Mutating a nanobody against a Bacteroidota acylphosphatase

The target is an acylphosphatase from an unclassified Bacteroidota organism, possibly one domain of it: MNSVSRVRIVITGNAQRVGFRHRAFQAAVALGITGKAMYVDQSLVIEAEGNDSDLGMFISWCHKGPAGSVIDNIEVVAIEKLHSKSFDIVSGVLAAKPLVTINV

The starting nanobody, numbered sequentially rather than by an antibody scheme: DVQLVESGGGLVHPGGSLRLSCAASGRDFSRYAMGWFRQAPGKDREFVAAIFPRTGLAYYADSVQGRFTISRDNDKNSVYLQMNSLKPEDTAVYYCAASRAGRVNKRGDSFDYWGRGTQVTVSS

The predicted pose of the binder on its target:
Amino acid sequence: MNSVSRVRIVITGNAQRVGFRHRAFQAAVALGITGKAMYVDQSLVIEAEGNDSDLGMFISWCHKGPAGSVIDNIEVVAIEKLHSKSFDIVSGVLAAKPLVTINV
Amino acid sequence: DVQLVESGGGLVHPGGSLRLSCAASGRDFSRYAMGWFRQAPGKDREFVAAIFPRTGLAYYADSVQGRFTISRDNDKNSVYLQMNSLKPEDTAVYYCAASRAGRVNKRGDSFDYWGRGTQVTVSS
Repeated sequence: MNSVSRVRIVITGNAQRVGFRHRAFQAAVALGITGKAMYVDQSLVIEAEGNDSDLGMFISWCHKGPAGSVIDNIEVVAIEKLHSKSFDIVSGVLAAKPLVTINV
Repeated sequence: DVQLVESGGGLVHPGGSLRLSCAASGRDFSRYAMGWFRQAPGKDREFVAAIFPRTGLAYYADSVQGRFTISRDNDKNSVYLQMNSLKPEDTAVYYCAASRAGRVNKRGDSFDYWGRGTQVTVSS
């Protein structure tokens, strides 16, 4: 049983308007979580790595968010560990790839 | 293709405990994210708990944190929900769900397979 995990967390809503990326950094440091946070279009994307207990608490924090958060959706998936040594903020806003073939 | 069958629901007094089980058919159970959702009459379905594949990582809705524990047994193709300190507000149909992609969201639309549900009633 592996006691350390990594997840990708994708948060939609008003994350940019409430400074969610910086608040996620503060929460991650408080819980000993490493990884990175970045804005991609209207989403906040977080990769978070840590022991399972602390990571579960971090995921739970993401569902609350900072004051004034409006969270439309949070999607979480386990991903391969990278053994990150810090939690980094990726500055700016990145563009996601267009979804040009999906018709649902 | 996966079929999910819940069991263990019933009537219990406040403060009591129940353990729900969910048996999954098929292969590759260990790769799926598993979750529990619940729906009370007249309310939207809500997320209760999820457990990720290949790890002990789990997380919970705030309303059940510290009272409910999700676990899985990959050898028995089963997931469980231990529910302690039950409250009348926990009354609902509880659904087991599985995500082939290992994706979890509280809205539930990342889950591909759903069980029929089991009724839990917490009443004096």

All structures and binding outcomes here are computed predictions, not measurements.

The first mutant carries G102->D and R103->K in the binder's CDR3. G102 grazes target V76, V77 and A78, while R103 lies against target E75 and V77 and forms a salt bridge with E75. Predicted binding is essentially unchanged, so the starting sequence stays as the working design. D102 remains peripheral and K103 keeps the arginine's contacts, suggesting that either positive side chain can pair with the glutamate.

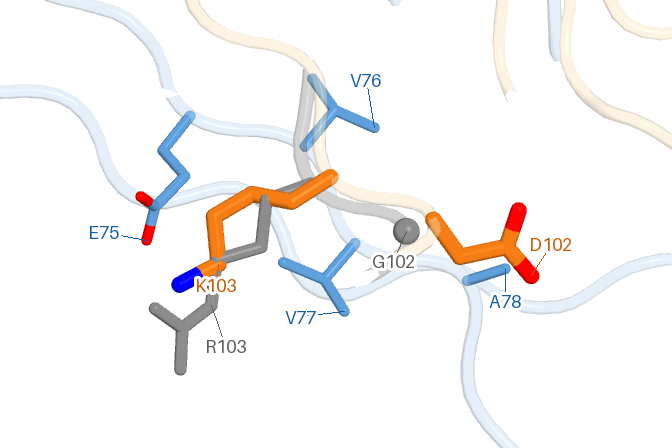
G102->D and R103->K near target E75 to A78, with old side chains gray, new ones orange and target residues blue. In every panel, a dashed line is a polar contact in that particular model; the text follows the consensus of the predictions, so the two can differ.

Next, G102->V is paired with N105->Y, replacing an asparagine that rests on target E75. This mutant is predicted to bind more weakly and is dropped. V102 gains a backbone hydrogen bond to target V76, but Y105 lies against target N73 instead of E75, and binder R103 loses target V77. The added bulk may shift CDR3 along the target strand, though either mutation could be responsible.

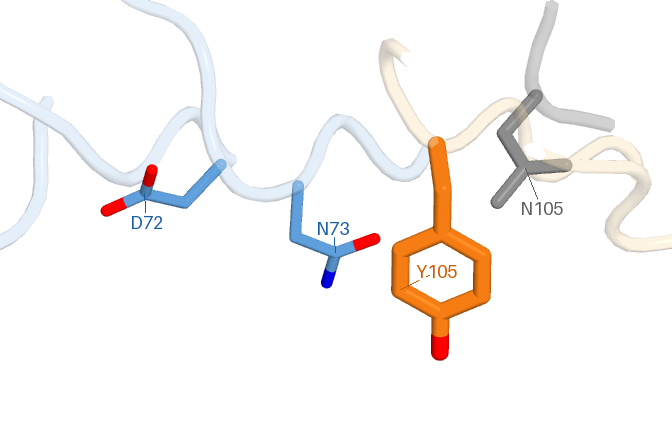
N105->Y near target D72 and N73, with the old binder overlaid on the new pose.

F52->L and V104->R follow. F52, in CDR2, sits against target V76 and V77, and V104 makes a backbone hydrogen bond with target V76. The predicted effect is strongly negative. No reliable bound structure emerges, so neither new residue's contacts can be read. A long, charged side chain at 104 may fit poorly, but the shared result cannot establish that.

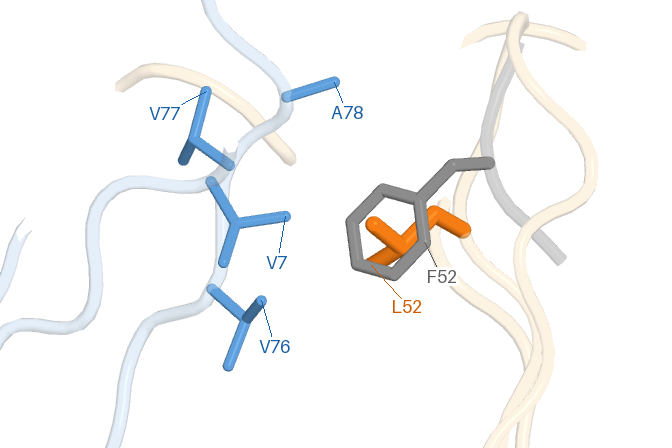
F52->L beside target V7, V76, V77 and A78.

L57->V shortens a CDR2 residue that touches target D52, L55 and I59 and hydrogen-bonds to D52 through its backbone. The mutation is predicted to be advantageous and enters the working design. V57 still touches target D52 and L55 but gives up I59 and the hydrogen bond. Binder T55 trades its hydrogen bonds to target S5 and D52 for simple contact with S5. Valine keeps a nonpolar group against the target helix, but the contacts do not explain the gain.

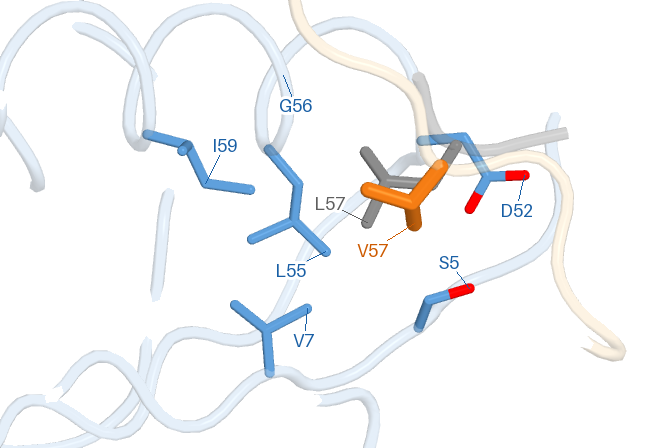
L57->V among target D52, L55, G56 and I59.

A101->V and R107->K both fall in CDR3. A101 only brushes target V77, while R107 hydrogen-bonds to the backbone of target D72 and leans on target N73. Together they are predicted to be damaging, and neither is kept. V101 stays marginal, and K107 retains the hydrogen bond but leaves N73. Binder V57 and R103 also lose target L55 and V77, respectively, so looser packing across the site is a possible cause.

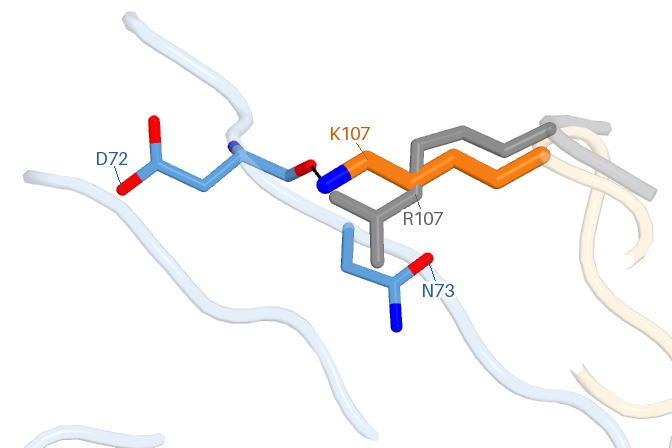
R107->K beside target D72 and N73.

The next mutant combines F52->V with R54->L. F52 now covers target V76, V77 and A78, whereas R54 has no lasting contact with the target. Predicted binding is weaker than in the working design. V52 reaches target V77 and A78 but not V76, and L54 stays out of contact. Valine may cover this nonpolar patch less well, although an indirect effect of L54 is possible.

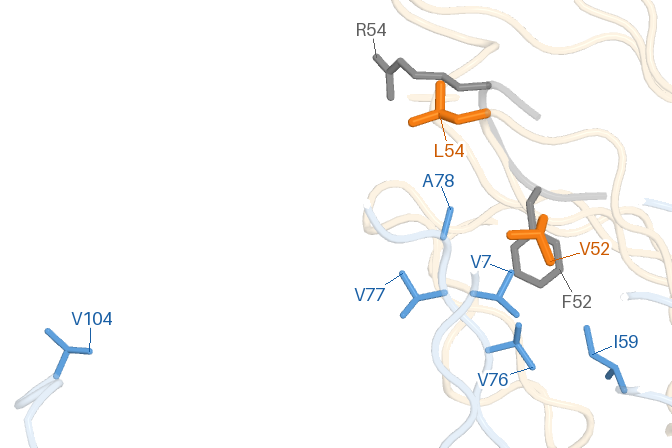
F52->V and R54->L near target V76, V77 and A78.

V57->I comes with R107->Q. V57 contacts target D52 and L55, and R107 contacts target N73 and the D72 backbone. The predicted effect is negative, and V57 and R107 stay. I57 adds a contact with target S5, while Q107 keeps the hydrogen bond but loses N73. That loss echoes the lysine mutant, though neither mutant tests position 107 alone.

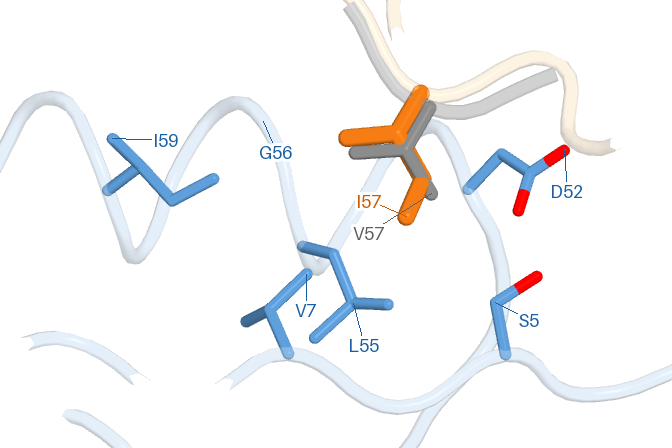
V57->I among target S5, D52, L55 and I59.

V104->L lengthens the residue whose backbone pairs with target V76. This mutant is predicted to bind much more weakly. The hydrogen bond survives, while elsewhere binder T55 leaves target S5 and binder D62 reaches target K64, shifts that hardly explain so large a drop. Valine branches at its beta carbon and favors an extended backbone, so it may suit pairing with a target strand better than leucine does.

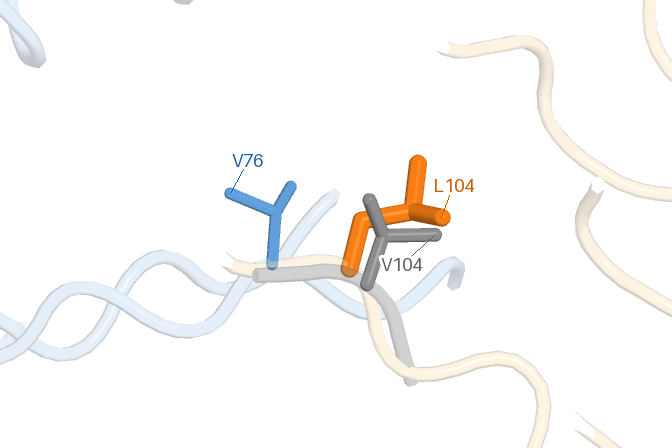
V104->L next to target V76.

F52->M and V57->L alter the residues that touch target V76 to A78 and target D52 and L55, respectively. The mutant is predicted to bind more tightly and becomes the working design. M52 keeps the phenylalanine's contacts, and L57 regains target I59. The binder's framework also engages the helix, with F47 meeting target H63, the Y60 backbone bonding to target S60, and D62 touching target K64. Since only M52 now differs from the start, methionine appears favorable alongside L57, perhaps because its flexibility lets the binder settle. Whether restoring leucine itself helps is unresolved.

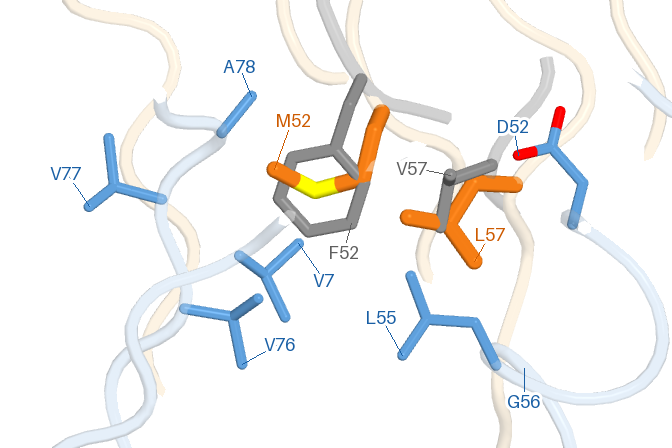
F52->M and V57->L near target D52, L55, V76, V77 and A78.

V104->K and K106->Y change residues that run along the target strand. V104 pairs with the target V76 backbone. K106 hydrogen-bonds to target I71, N73 and I74, largely through backbone atoms, and also rests against I74. The combination is predicted to be severely damaging, and the model cannot place the binder with any certainty. Disrupted strand pairing is plausible, and the leucine result already makes position 104 suspect.

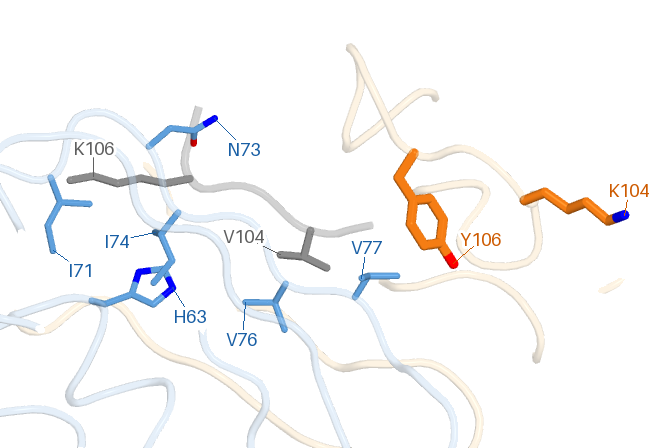
V104->K and K106->Y near target H63, I71, N73, I74 and V76, with the mutant overlaid on the earlier pose.

Y59->N is then tried with K106->Y. Binder Y59 spreads across target G56, I59, S60, H63 and V76, and K106 holds target I71, N73 and I74. Predicted binding is far weaker, and both original residues stay. N59 touches only target I59, while Y106 lies against target H63 without the lysine's hydrogen bonds. Binder N105 and R107 also lose interactions with target N73. Both the lost aromatic cover on the helix and the loosened strand could contribute.

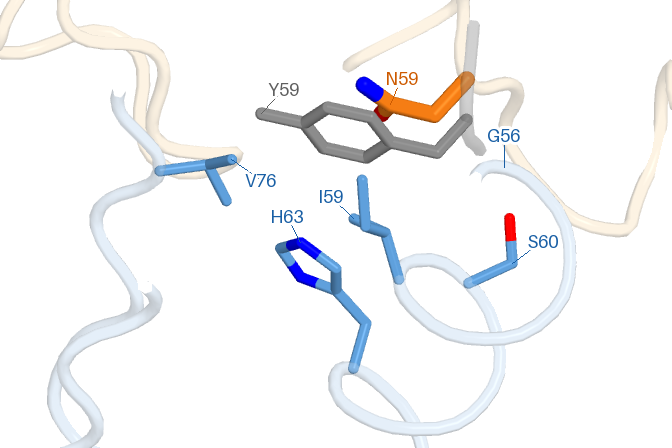
Y59->N facing target G56, I59, S60, H63 and V76.

L57->M and V104->P replace the leucine on target D52, L55 and I59 and the valine bonded to target V76. The predicted effect is strongly negative, with no trustworthy complex to inspect. Proline lacks a backbone NH and restricts the chain's shape, so it probably disturbs strand pairing. The methionine cannot be judged separately.

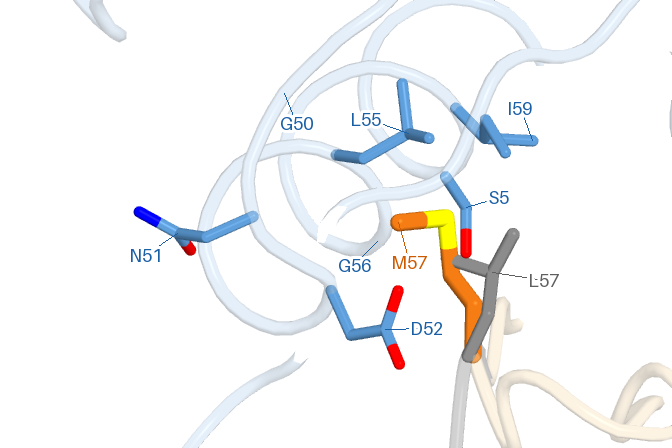
L57->M near target D52, L55 and I59, with the mutant overlaid on the earlier pose.

N105->Y is now tested alone. In the working design, N105 touches target N73 and E75 and hydrogen-bonds to E75. The mutation is predicted to be highly damaging. Y105 touches the same residues but makes no hydrogen bond, and neighboring binder K106 loses its bond to the target I71 backbone while gaining contact with target H63. A large ring here probably crowds the loop against the strand.

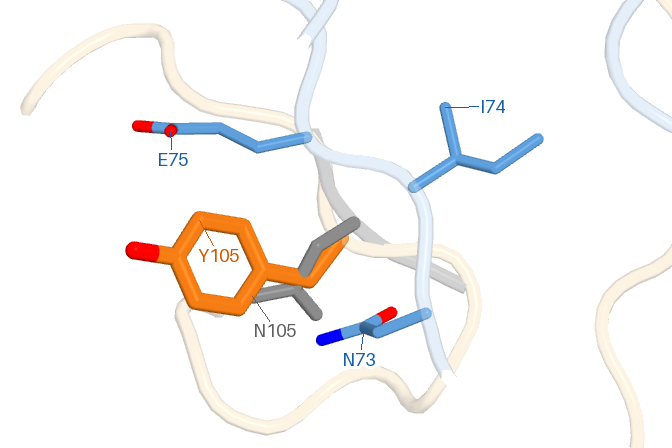
N105->Y over target N73, I74 and E75.

G56->L adds a side chain where the binder only skims target D52. It is predicted to be tolerated, with no clear gain, so the working design keeps glycine. L56 hydrogen-bonds to target D52 through its backbone. That bond needs no leucine side chain, which suggests that this position has room but offers little useful packing.

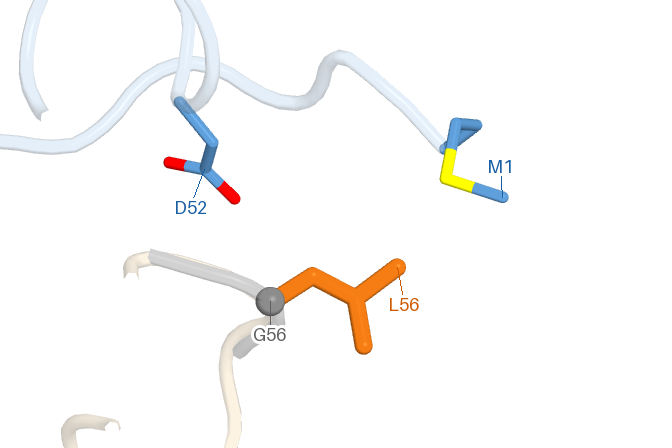
G56->L near target M1 and D52.

N105->S arrives with F111->L. N105 lies on target N73 and E75 and bonds to the latter, while F111 makes no persistent target contact. The predicted effect is positive, and both mutations join the working design. S105 touches only target E75, and L111 stays off the target. Binder D109 gains a hydrogen bond to target N73, and K106 gains target H63 but loses its I71 bond. Binder M52 draws away from target V76 and V77. A smaller residue at 105 may let CDR3 settle better, but L111 could equally be reshaping the loop.

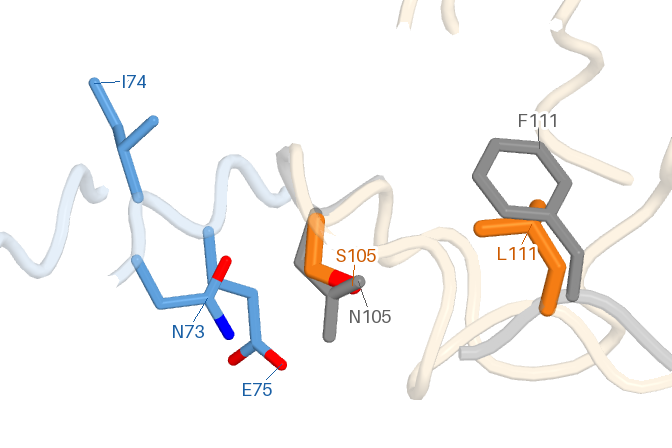
N105->S and F111->L near target N73, I74 and E75.

R107->Y and D109->E change residues that both hydrogen-bond to target N73. R107 also leans on N73 and bonds to the target D72 backbone. Predicted binding stays about level, and the pair is not adopted. Y107 keeps the packing without the hydrogen bonds, E109 preserves its bond, and binder M52 moves back onto target V76 to A78. These shifts may offset one another, and arginine does not appear essential at 107.

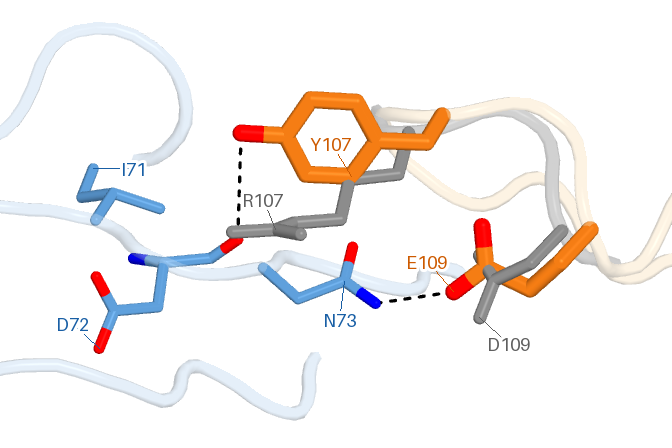
R107->Y and D109->E beside target I71, D72 and N73.

M52->P and P53->I move a proline one place along CDR2. M52 lightly touches target V76 to A78, and P53 just reaches A78. This mutant is predicted to bind more weakly and is set aside. I53 settles on target A78, but P52 has no stable contact. The salt bridge from binder D62 to target K64 disappears, as do the binder K106 and D109 contacts with target H63 and N73. Relocating the proline may reshape the loop and tilt the binder.

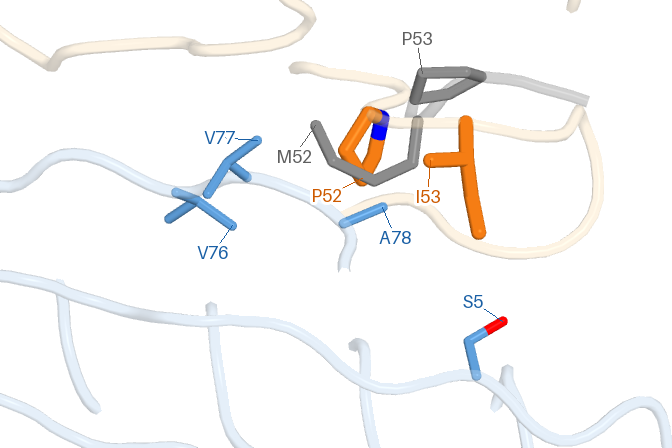
M52->P and P53->I near target V76, V77 and A78.

L57->Q puts an amide where leucine contacts target D52, L55 and I59. The predicted effect is strongly negative, and no dependable binding arrangement is found. A polar group is probably a poor partner for the nonpolar target L55 and I59, consistent with both leucine and valine serving here.

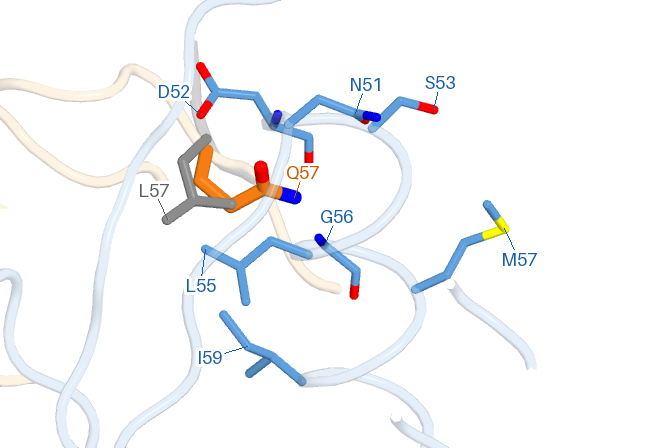
L57->Q near target D52, L55 and I59, with the mutant overlaid on the earlier pose.

The best design overall carries F52->M, N105->S and F111->L, with position 57 back at leucine. It is predicted to bind much more tightly than the start, and its interface is modelled with confidence.

Its sequence is: DVQLVESGGGLVHPGGSLRLSCAASGRDFSRYAMGWFRQAPGKDREFVAAIMPRTGLAYYADSVQGRFTISRDNDKNSVYLQMNSLKPEDTAVYYCAASRAGRVSKRGDSLDYWGRGTQVTVSS

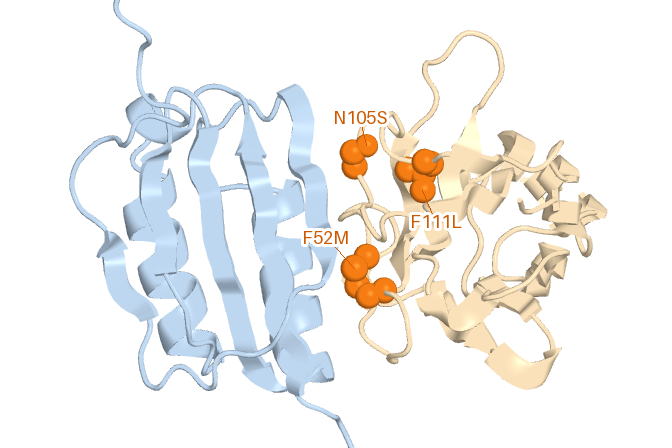
The final complex, with the target pale blue, the binder pale orange and the side chains that differ from the start as orange spheres.

Against this target, the predictions favor a binder that grips both the strand from target D72 to A78 and the helix from target D52 to K64. Along the strand, they favor valine at binder 104 and lysine at 106, whose backbones pair with target V76 and I74. They also favor a positive side chain at binder 103 for target E75, and a small residue at 105, although serine was only tested together with L111. Binder 107 and 109 engage target N73 and allow some variation.

On the helix, the predictions favor leucine or valine at binder 57 against target L55, and a broad tyrosine at binder 59 across target G56, I59 and H63. Binder F47, Y60, D62 and Q65 add framework contacts with target S60, H63 and K64, and flexible, nonpolar methionine suits binder 52. The clearest things to avoid are glutamine at 57, tyrosine at 105 and leucine at 104. Every other replacement at 104, and those at 59 and 106, also carries a large predicted penalty, though only in combination with another mutation.